Biochemist: The target is an anti-sigma factor antagonist from Alphaproteobacteria: MELHESTQDGVTIIAPKGNINRATSPELQARLGPMVEEGRSVVVDLSEAATVSSAGLRVMFIIAKAAGENSKFVLASPNEMVADILNVTGFASLITVKDDVESAISYVNSQ

The starting nanobody, numbered sequentially along its chain, is: QVQLVESGGGLVQPGRSLRLSCAASGYIVADYFMAWYRQAPGKQRELVASIWLYDTTVYADSVKGRFTISRDNGKNTVYLQMNSLKPEDTAVYYCNVILDTYWGQGTQVTVSS

Folding the sequences together gives this model.
Amino acid sequence: MELHESTQDGVTIIAPKGNINRATSPELQARLGPMVEEGRSVVVDLSEAATVSSAGLRVMFIIAKAAGENSKFVLASPNEMVADILNVTGFASLITVKDDVESAISYVNSQ
Amino acid sequence: QVQLVESGGGLVQPGRSLRLSCAASGYIVADYFMAWYRQAPGKQRELVASIWLYDTTVYADSVKGRFTISRDNGKNTVYLQMNSLKPEDTAVYYCNVILDTYWGQGTQVTVSS
Repeated sequence: MELHESTQDGVTIIAPKGNINRATSPELQARLGPMVEEGRSVVVDLSEAATVSSAGLRVMFIIAKAAGENSKFVLASPNEMVADILNVTGFASLITVKDDVESAISYVNSQ
Repeated sequence: QVQLVESGGGLVQPGRSLRLSCAASGYIVADYFMAWYRQAPGKQRELVASIWLYDTTVYADSVKGRFTISRDNGKNTVYLQMNSLKPEDTAVYYCNVILDTYWGQGTQVTVSS
């Protein structure tokens, strides 16, 4: 799975490209898990994420729980399909979701 | 064959309680995110409650403090305990695996004087 990493205003941004599913989510967990466990706050830029399956939601939920109170784990820029998935599943009530990366960075830095 | 069978609905007076059950076959409920949805006549289906890993739960604002989602992994069953029922809770209630496209028949809940 293609994962682009960048830093903006001191915040790590990870941008997955393509489908977040059973085949691809293990790499997402392997990249992000250590970051949040080390106390780093992470924004996941979903602008190039085509879809998210239940296996993808499971991995993101696990990462969010590992972040706990020690770091921020925030989702940003979901497309309409992914945003609908996050809302109809109730996932958006569990994990902070922002409309764009700039809003997500502001949220992370306001804590 | 994968099936979700909802039961426990009925006609009740405001302020009363009902417990809905969702018996699953072909799924292991412990391995999935499960949810209850409801659909009133002329309205879109809406999320009522969901249960995630580590028994993390999400509730619609309209039911918080009144409804409780739970599961019994030994019986492969998901429950919705509905207390302090209001006429606004009248709907067909559906159980589903999150992101599944197949729906059961649902169970009717009618709250009326």

Structural biologist: Every structure and binding outcome here is a computational prediction, not a measurement.

Biochemist: What does Trp52→Phe do in the binder's CDR2?

Structural biologist: Predicted binding is greatly improved, making this the running best. Tryptophan touches the target's Leu57, Phe61, Thr89, Phe91 and Leu94. Phenylalanine keeps only Phe61, Phe91 and Leu94, while the binder's Phe33 gains contact with Phe61. The smaller ring probably fits this hydrophobic patch more comfortably.

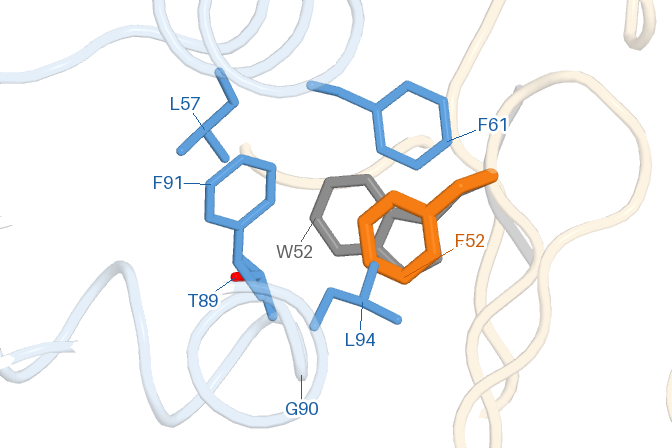
Trp52→Phe near target Phe61, Phe91 and Leu94, with the old side chain gray, the new one orange and target residues blue. The close-ups each come from a single predicted structure, whose polar contacts are dashed; only those that persist from model to model count as bonds in the text.

Biochemist: And adding Ala30→Ser/Asp31→Lys/Phe52→Leu?

Structural biologist: Predicted affinity is far lower, and no reliable pose emerges. In CDR1, Ala30 has no steady contact, but Asp31 makes a backbone hydrogen bond to target Arg58. Lysine might repel that arginine, and leucine lacks the aromatic ring, though their effects cannot be separated.

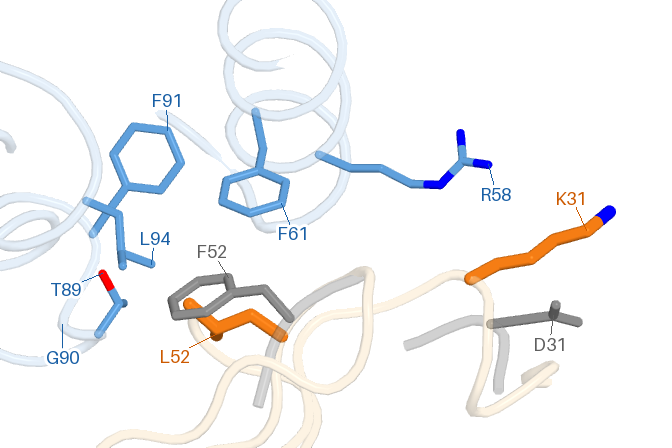
Phe52→Leu and Asp31→Lys, with target Arg58, Phe61, Phe91 and Leu94.

Biochemist: What about Phe52→Gln/Leu53→Met/Thr56→Asp, all in CDR2?

Structural biologist: This variant is a much poorer predicted binder, with no dependable placement. All the original residues touch target Phe61, and Leu53 also meets Arg58 and Ile62. Putting polar and charged groups against this largely hydrophobic surface may be costly.

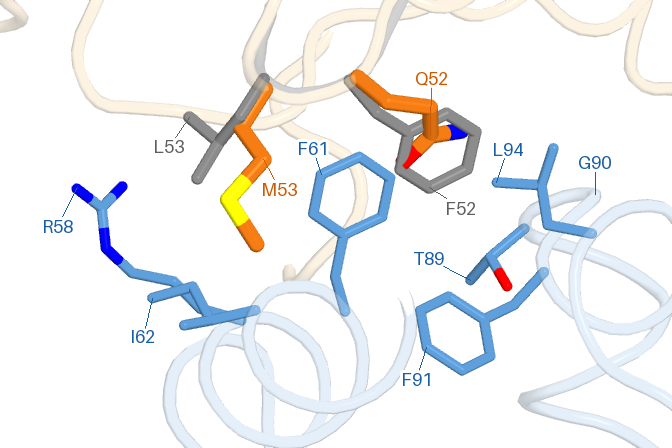
Leu53→Met and Phe52→Gln, laid onto the earlier pose, with target Arg58, Phe61, Ile62 and Phe91.

Biochemist: Suppose the swaps are hydrophobic: Leu53→Ile/Thr56→Leu/Val58→Ile?

Structural biologist: Predicted binding is sharply reduced, and the pose is again uncertain. In the running best, Thr56 lies against the target's Phe61, Lys65 and Leu94, and Val58 against its Gly90, Ser93 and Leu94. Extra bulk or altered branching may spoil the fit, but no single swap can be blamed.

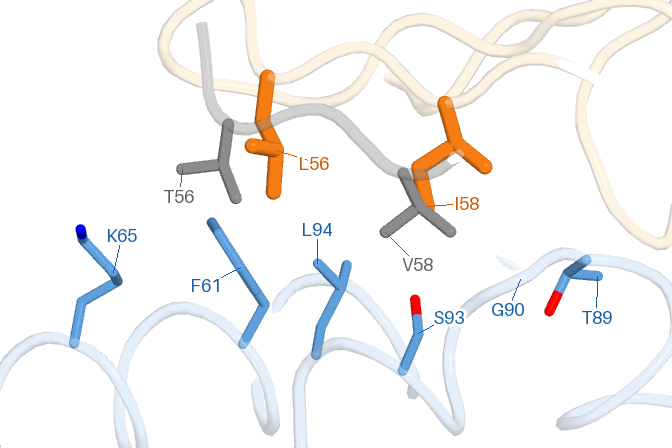
Val58→Ile and Thr56→Leu, with target Phe61, Lys65, Gly90 and Leu94.

Biochemist: How does Asp31→Asn fare in CDR1?

Structural biologist: It is predicted to improve binding and becomes the running best. The backbone hydrogen bond to target Arg58 survives removal of the negative charge, while the binder's Leu53 loses contact with Ile62. The contacts do not explain the gain.

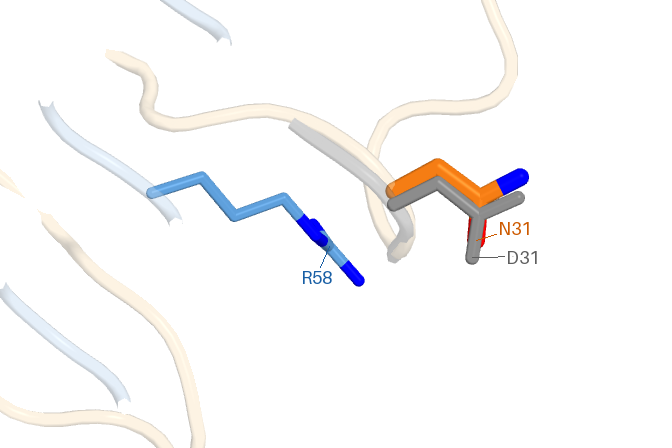
Asp31→Asn beside target Arg58.

Biochemist: And Tyr32→Trp, next door?

Structural biologist: Predicted affinity falls steeply, so tyrosine stays. Tyrosine has no steady contact, whereas tryptophan reaches target Ser54. The binder's Phe33 and Leu53 pick up Phe91 and Ile62 respectively, and its Val58 loses Gly90. Added contact evidently need not mean a better fit.

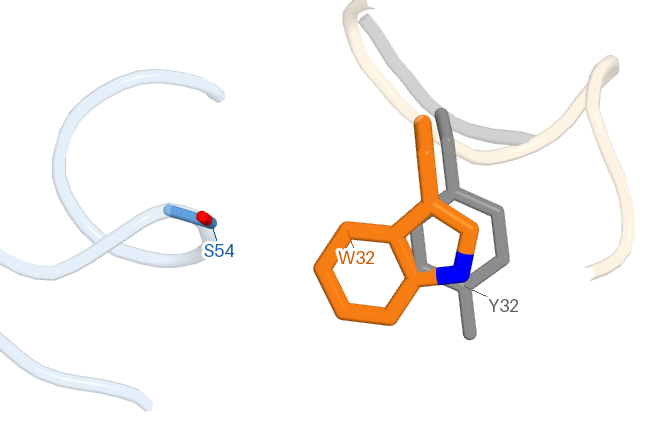
Tyr32→Trp beside target Ser54.

Biochemist: What happens with Leu53→Val in CDR2?

Structural biologist: It is predicted to impair binding severely. Leucine spans the target's Arg58 and Phe61, but valine touches only Phe61. The shorter side chain probably lacks the reach to cover this helix face.

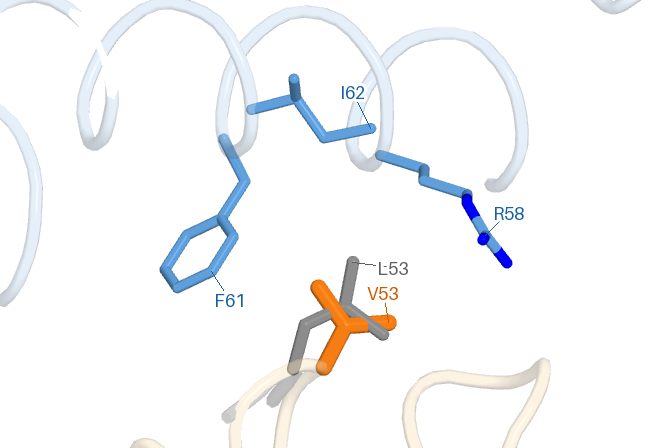
Leu53→Val with target Arg58, Phe61 and Ile62.

Biochemist: And Thr56→Val in the same loop?

Structural biologist: Predicted binding is essentially unchanged, and the running best keeps threonine. The similarly shaped valine still rests on the target's Phe61 and Leu94 but cannot make threonine's hydrogen bond to Lys65. That bond appears dispensable.

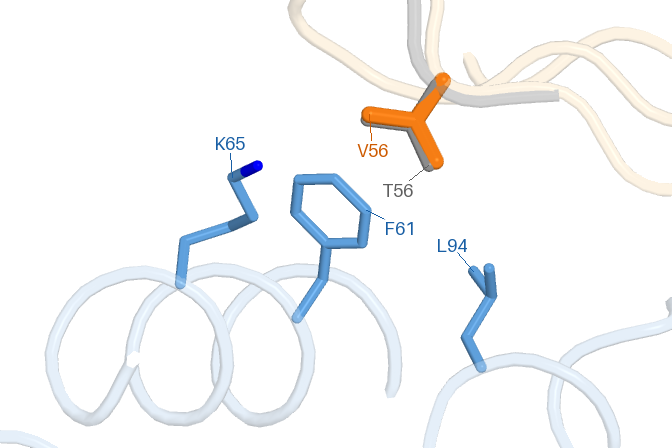
Thr56→Val with target Phe61, Lys65 and Leu94.

Biochemist: What about Tyr32→Trp/Thr56→Val/Ile98→Asn, which brings in CDR3?

Structural biologist: This is a far better predicted binder, and the new running best. Trp32 now hydrogen-bonds to target Ser54 and lies against Ser54, Leu57 and Arg58. Asn98 trades isoleucine's packing on Thr89 for a backbone hydrogen bond to Ser54, and Val56 behaves as before. The binder's Phe33 moves from Leu57 and Arg58 to Thr89, its Leu53 regains Ile62, and its Asn31 loses the bond to Arg58.

Since Trp32 alone is unfavorable and Val56 alone neutral, Asn98 may let the tryptophan settle. Asn98 is never tested by itself, so the credit belongs to the combination.

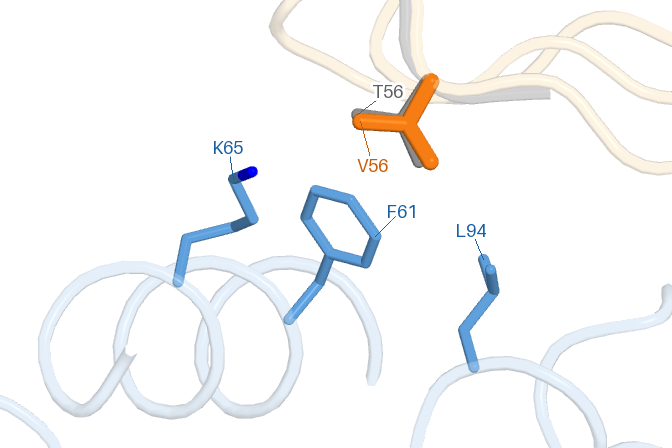
Thr56→Val in the combined variant, with target Phe61, Lys65 and Leu94.

Biochemist: Does Ile28→Thr in CDR1 matter?

Structural biologist: Predicted affinity is about the same, and isoleucine stays. Neither side chain touches the target steadily, which probably explains the indifference.

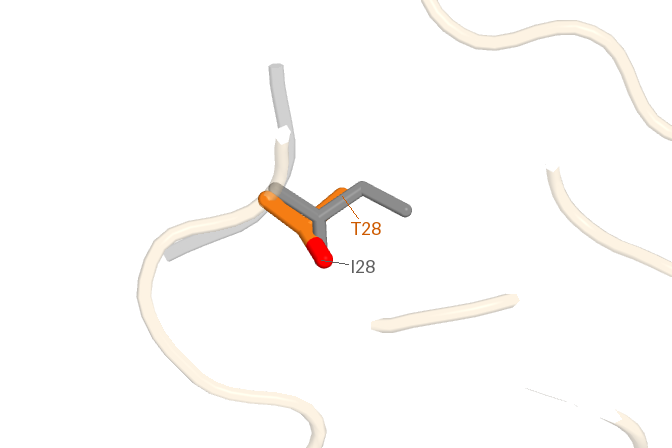
Ile28→Thr, with no target residue close enough to draw.

Biochemist: And Leu99→Ser in CDR3?

Structural biologist: Predicted binding is heavily reduced. Leucine sits against the target's Ser54 and Thr89, while serine only grazes Ile85 and Val88. The binder's Trp32 gains Phe61, but its Asn98 loses the bond to Ser54 and its Val58 leaves Gly90. Leucine's nonpolar bulk seems to brace this loop.

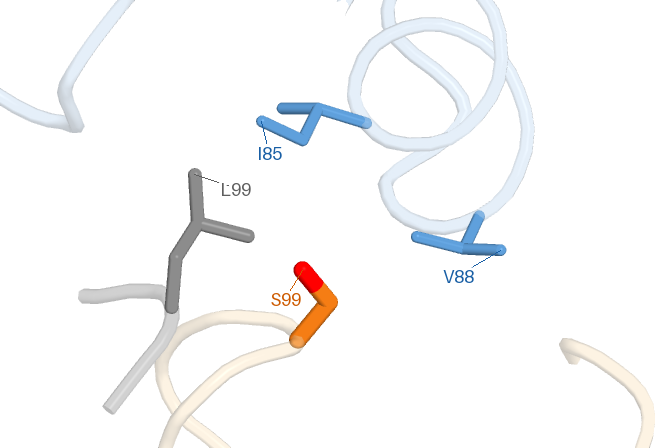
Leu99→Ser, with the old binder laid onto the new pose, near target Ile85 and Val88.

Biochemist: What does Phe33→Asp do in CDR1?

Structural biologist: It makes a much poorer predicted binder, with no trustworthy pose. Phenylalanine covers target Thr89. Aspartate removes that ring and probably leaves a charge where it is hard to solvate.

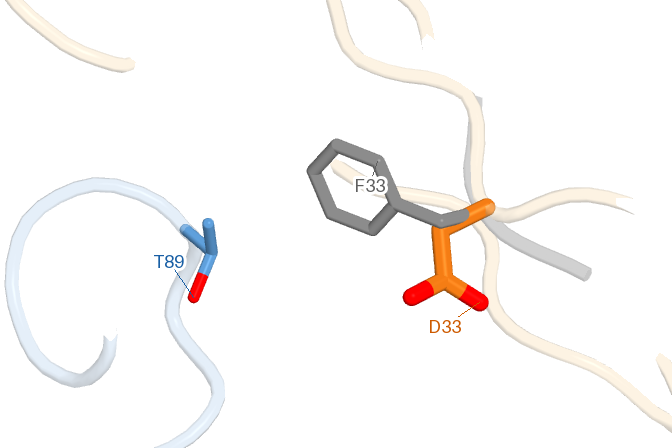
Phe33→Asp, laid onto the earlier pose, beside target Thr89.

Biochemist: How about Tyr54→Thr in CDR2?

Structural biologist: Predicted affinity is lower. Tyrosine lies against the target's Phe61 and Lys65, which threonine merely brushes, and the binder's Leu53 loses Ile62. A broad ring likely suits both the phenyl group and lysine's hydrocarbon stem.

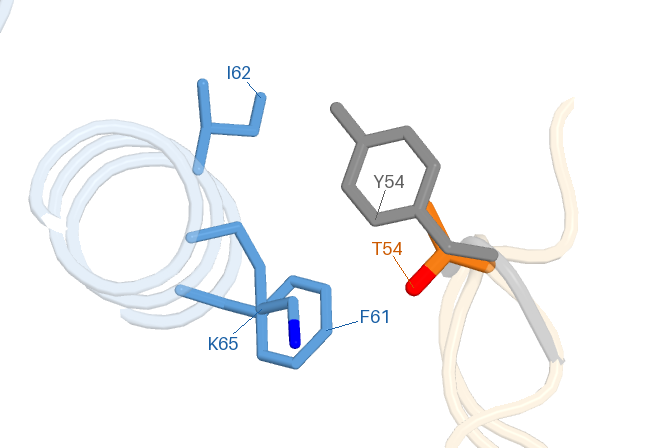
Tyr54→Thr with target Phe61, Ile62 and Lys65.

Biochemist: And Asn98→Asp in CDR3?

Structural biologist: That is predicted to impair binding. Aspartate still hydrogen-bonds to target Ser54, but the pose shifts. The binder's Phe33, Leu47 and Ser50 engage target Val88, while its Trp32 loses Ser54 and Leu57. The neutral amide seems to support the tryptophan's placement better.

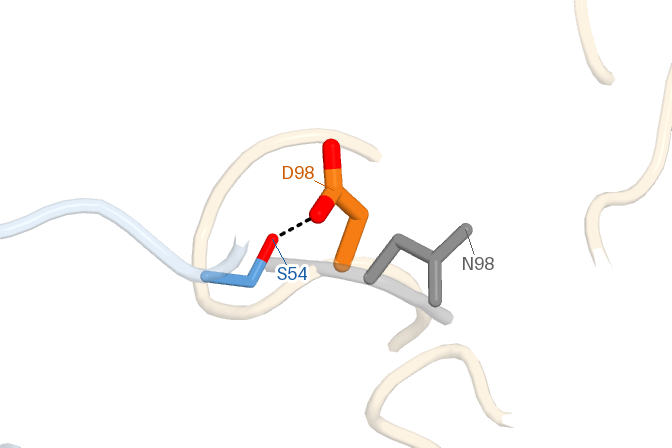
Asn98→Asp, with the old binder laid onto the new pose, beside target Ser54.

Biochemist: What about Tyr54→Arg?

Structural biologist: Predicted binding is drastically reduced, with no convincing pose. The swap removes the ring lying on target Phe61 and Lys65, and may add charge repulsion with that lysine.

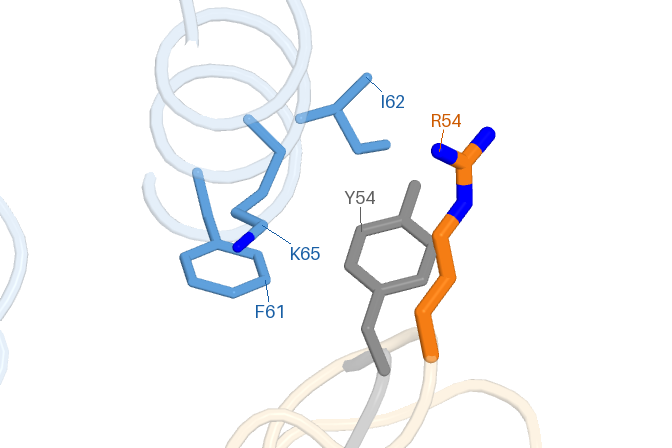
Tyr54→Arg with target Phe61, Ile62 and Lys65.

Biochemist: And Tyr27→His/Phe52→Tyr/Tyr54→Thr, across CDR1 and CDR2?

Structural biologist: Predicted affinity is far lower. Position 27 makes no steady contact either way, and Thr54 still meets target Phe61 and Lys65. Tyr52 keeps phenylalanine's packing and adds hydrogen bonds to the backbone of target Thr89 and Phe91. However, the binder's Ser50 loses its bond to Thr89, and its Leu53 leaves Phe61 and Ile62, although its Leu47 gains Thr89. The new hydroxyl may displace its neighbors, but Thr54 is already unfavorable alone, so the blame is uncertain.

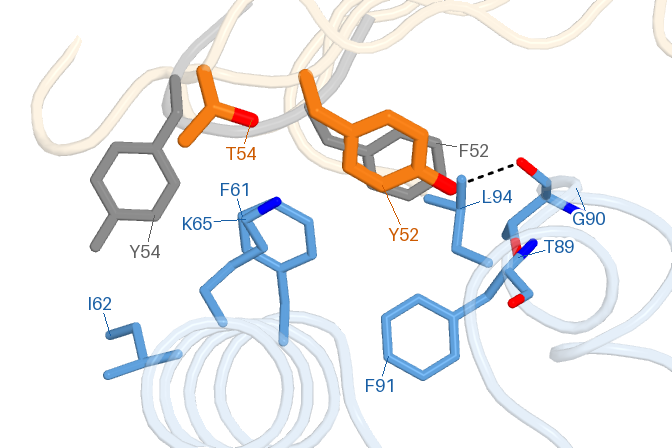
Phe52→Tyr and Tyr54→Thr, with target Phe61, Lys65, Thr89 and Phe91.

Biochemist: What does Val58→Met do in CDR2?

Structural biologist: It is predicted to impair binding greatly, leaving the pose unresolved. Valine nestles against the target's Gly90 and Leu94, in a loop region where the longer methionine may find no room.

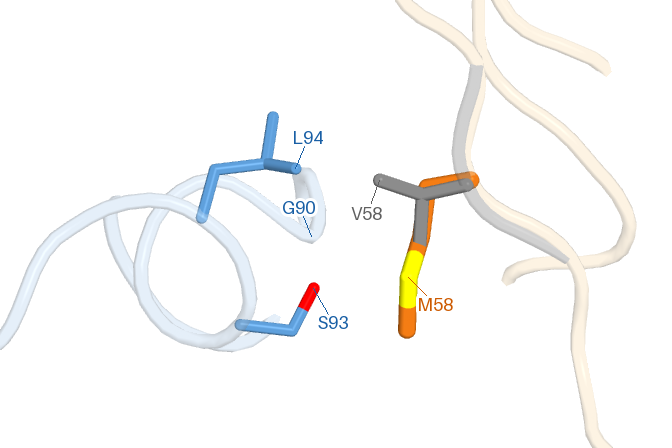
Val58→Met, laid onto the earlier pose, with target Gly90, Ser93 and Leu94.

Biochemist: Which design is best overall?

Structural biologist: The one carrying Asp31→Asn/Tyr32→Trp/Trp52→Phe/Thr56→Val/Ile98→Asn, a far better predicted binder than the start, with a confidently modelled interface: QVQLVESGGGLVQPGRSLRLSCAASGYIVANWFMAWYRQAPGKQRELVASIFLYDVTVYADSVKGRFTISRDNGKNTVYLQMNSLKPEDTAVYYCNVNLDTYWGQGTQVTVSS

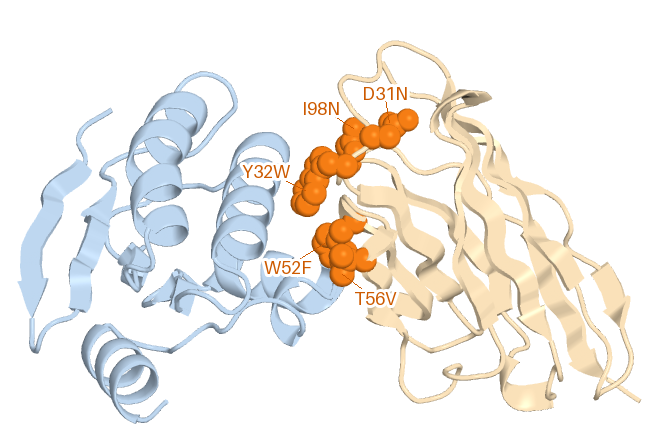
The final complex, with the target pale blue, the binder pale orange and side chains differing from the start as orange spheres.

Biochemist: So what does this target want from a binder?

Structural biologist: The predictions favor closely fitted hydrophobic side chains around the target's Phe61, Phe91 and Leu94. In the binder, that means phenylalanine at 52, leucine at 53, tyrosine at 54, threonine or valine at 56, and a compact valine at 58. Around target Ser54, they favor Trp32 together with a neutral Asn98. The binder's Phe33 and Leu99 cover target Thr89, while its Tyr37 and Ser50 hydrogen-bond to the backbone of Val88 and Thr89. Asparagine is preferred to aspartate at binder position 31, at least before Trp32 arrives.

They disfavor the charges tried at binder positions 33, 54 and 98, smaller side chains at 53, 54 and 99, a longer one at 58, and Trp32 without its accompanying swaps. Throughout, they reward side chains that fit together more than added contacts.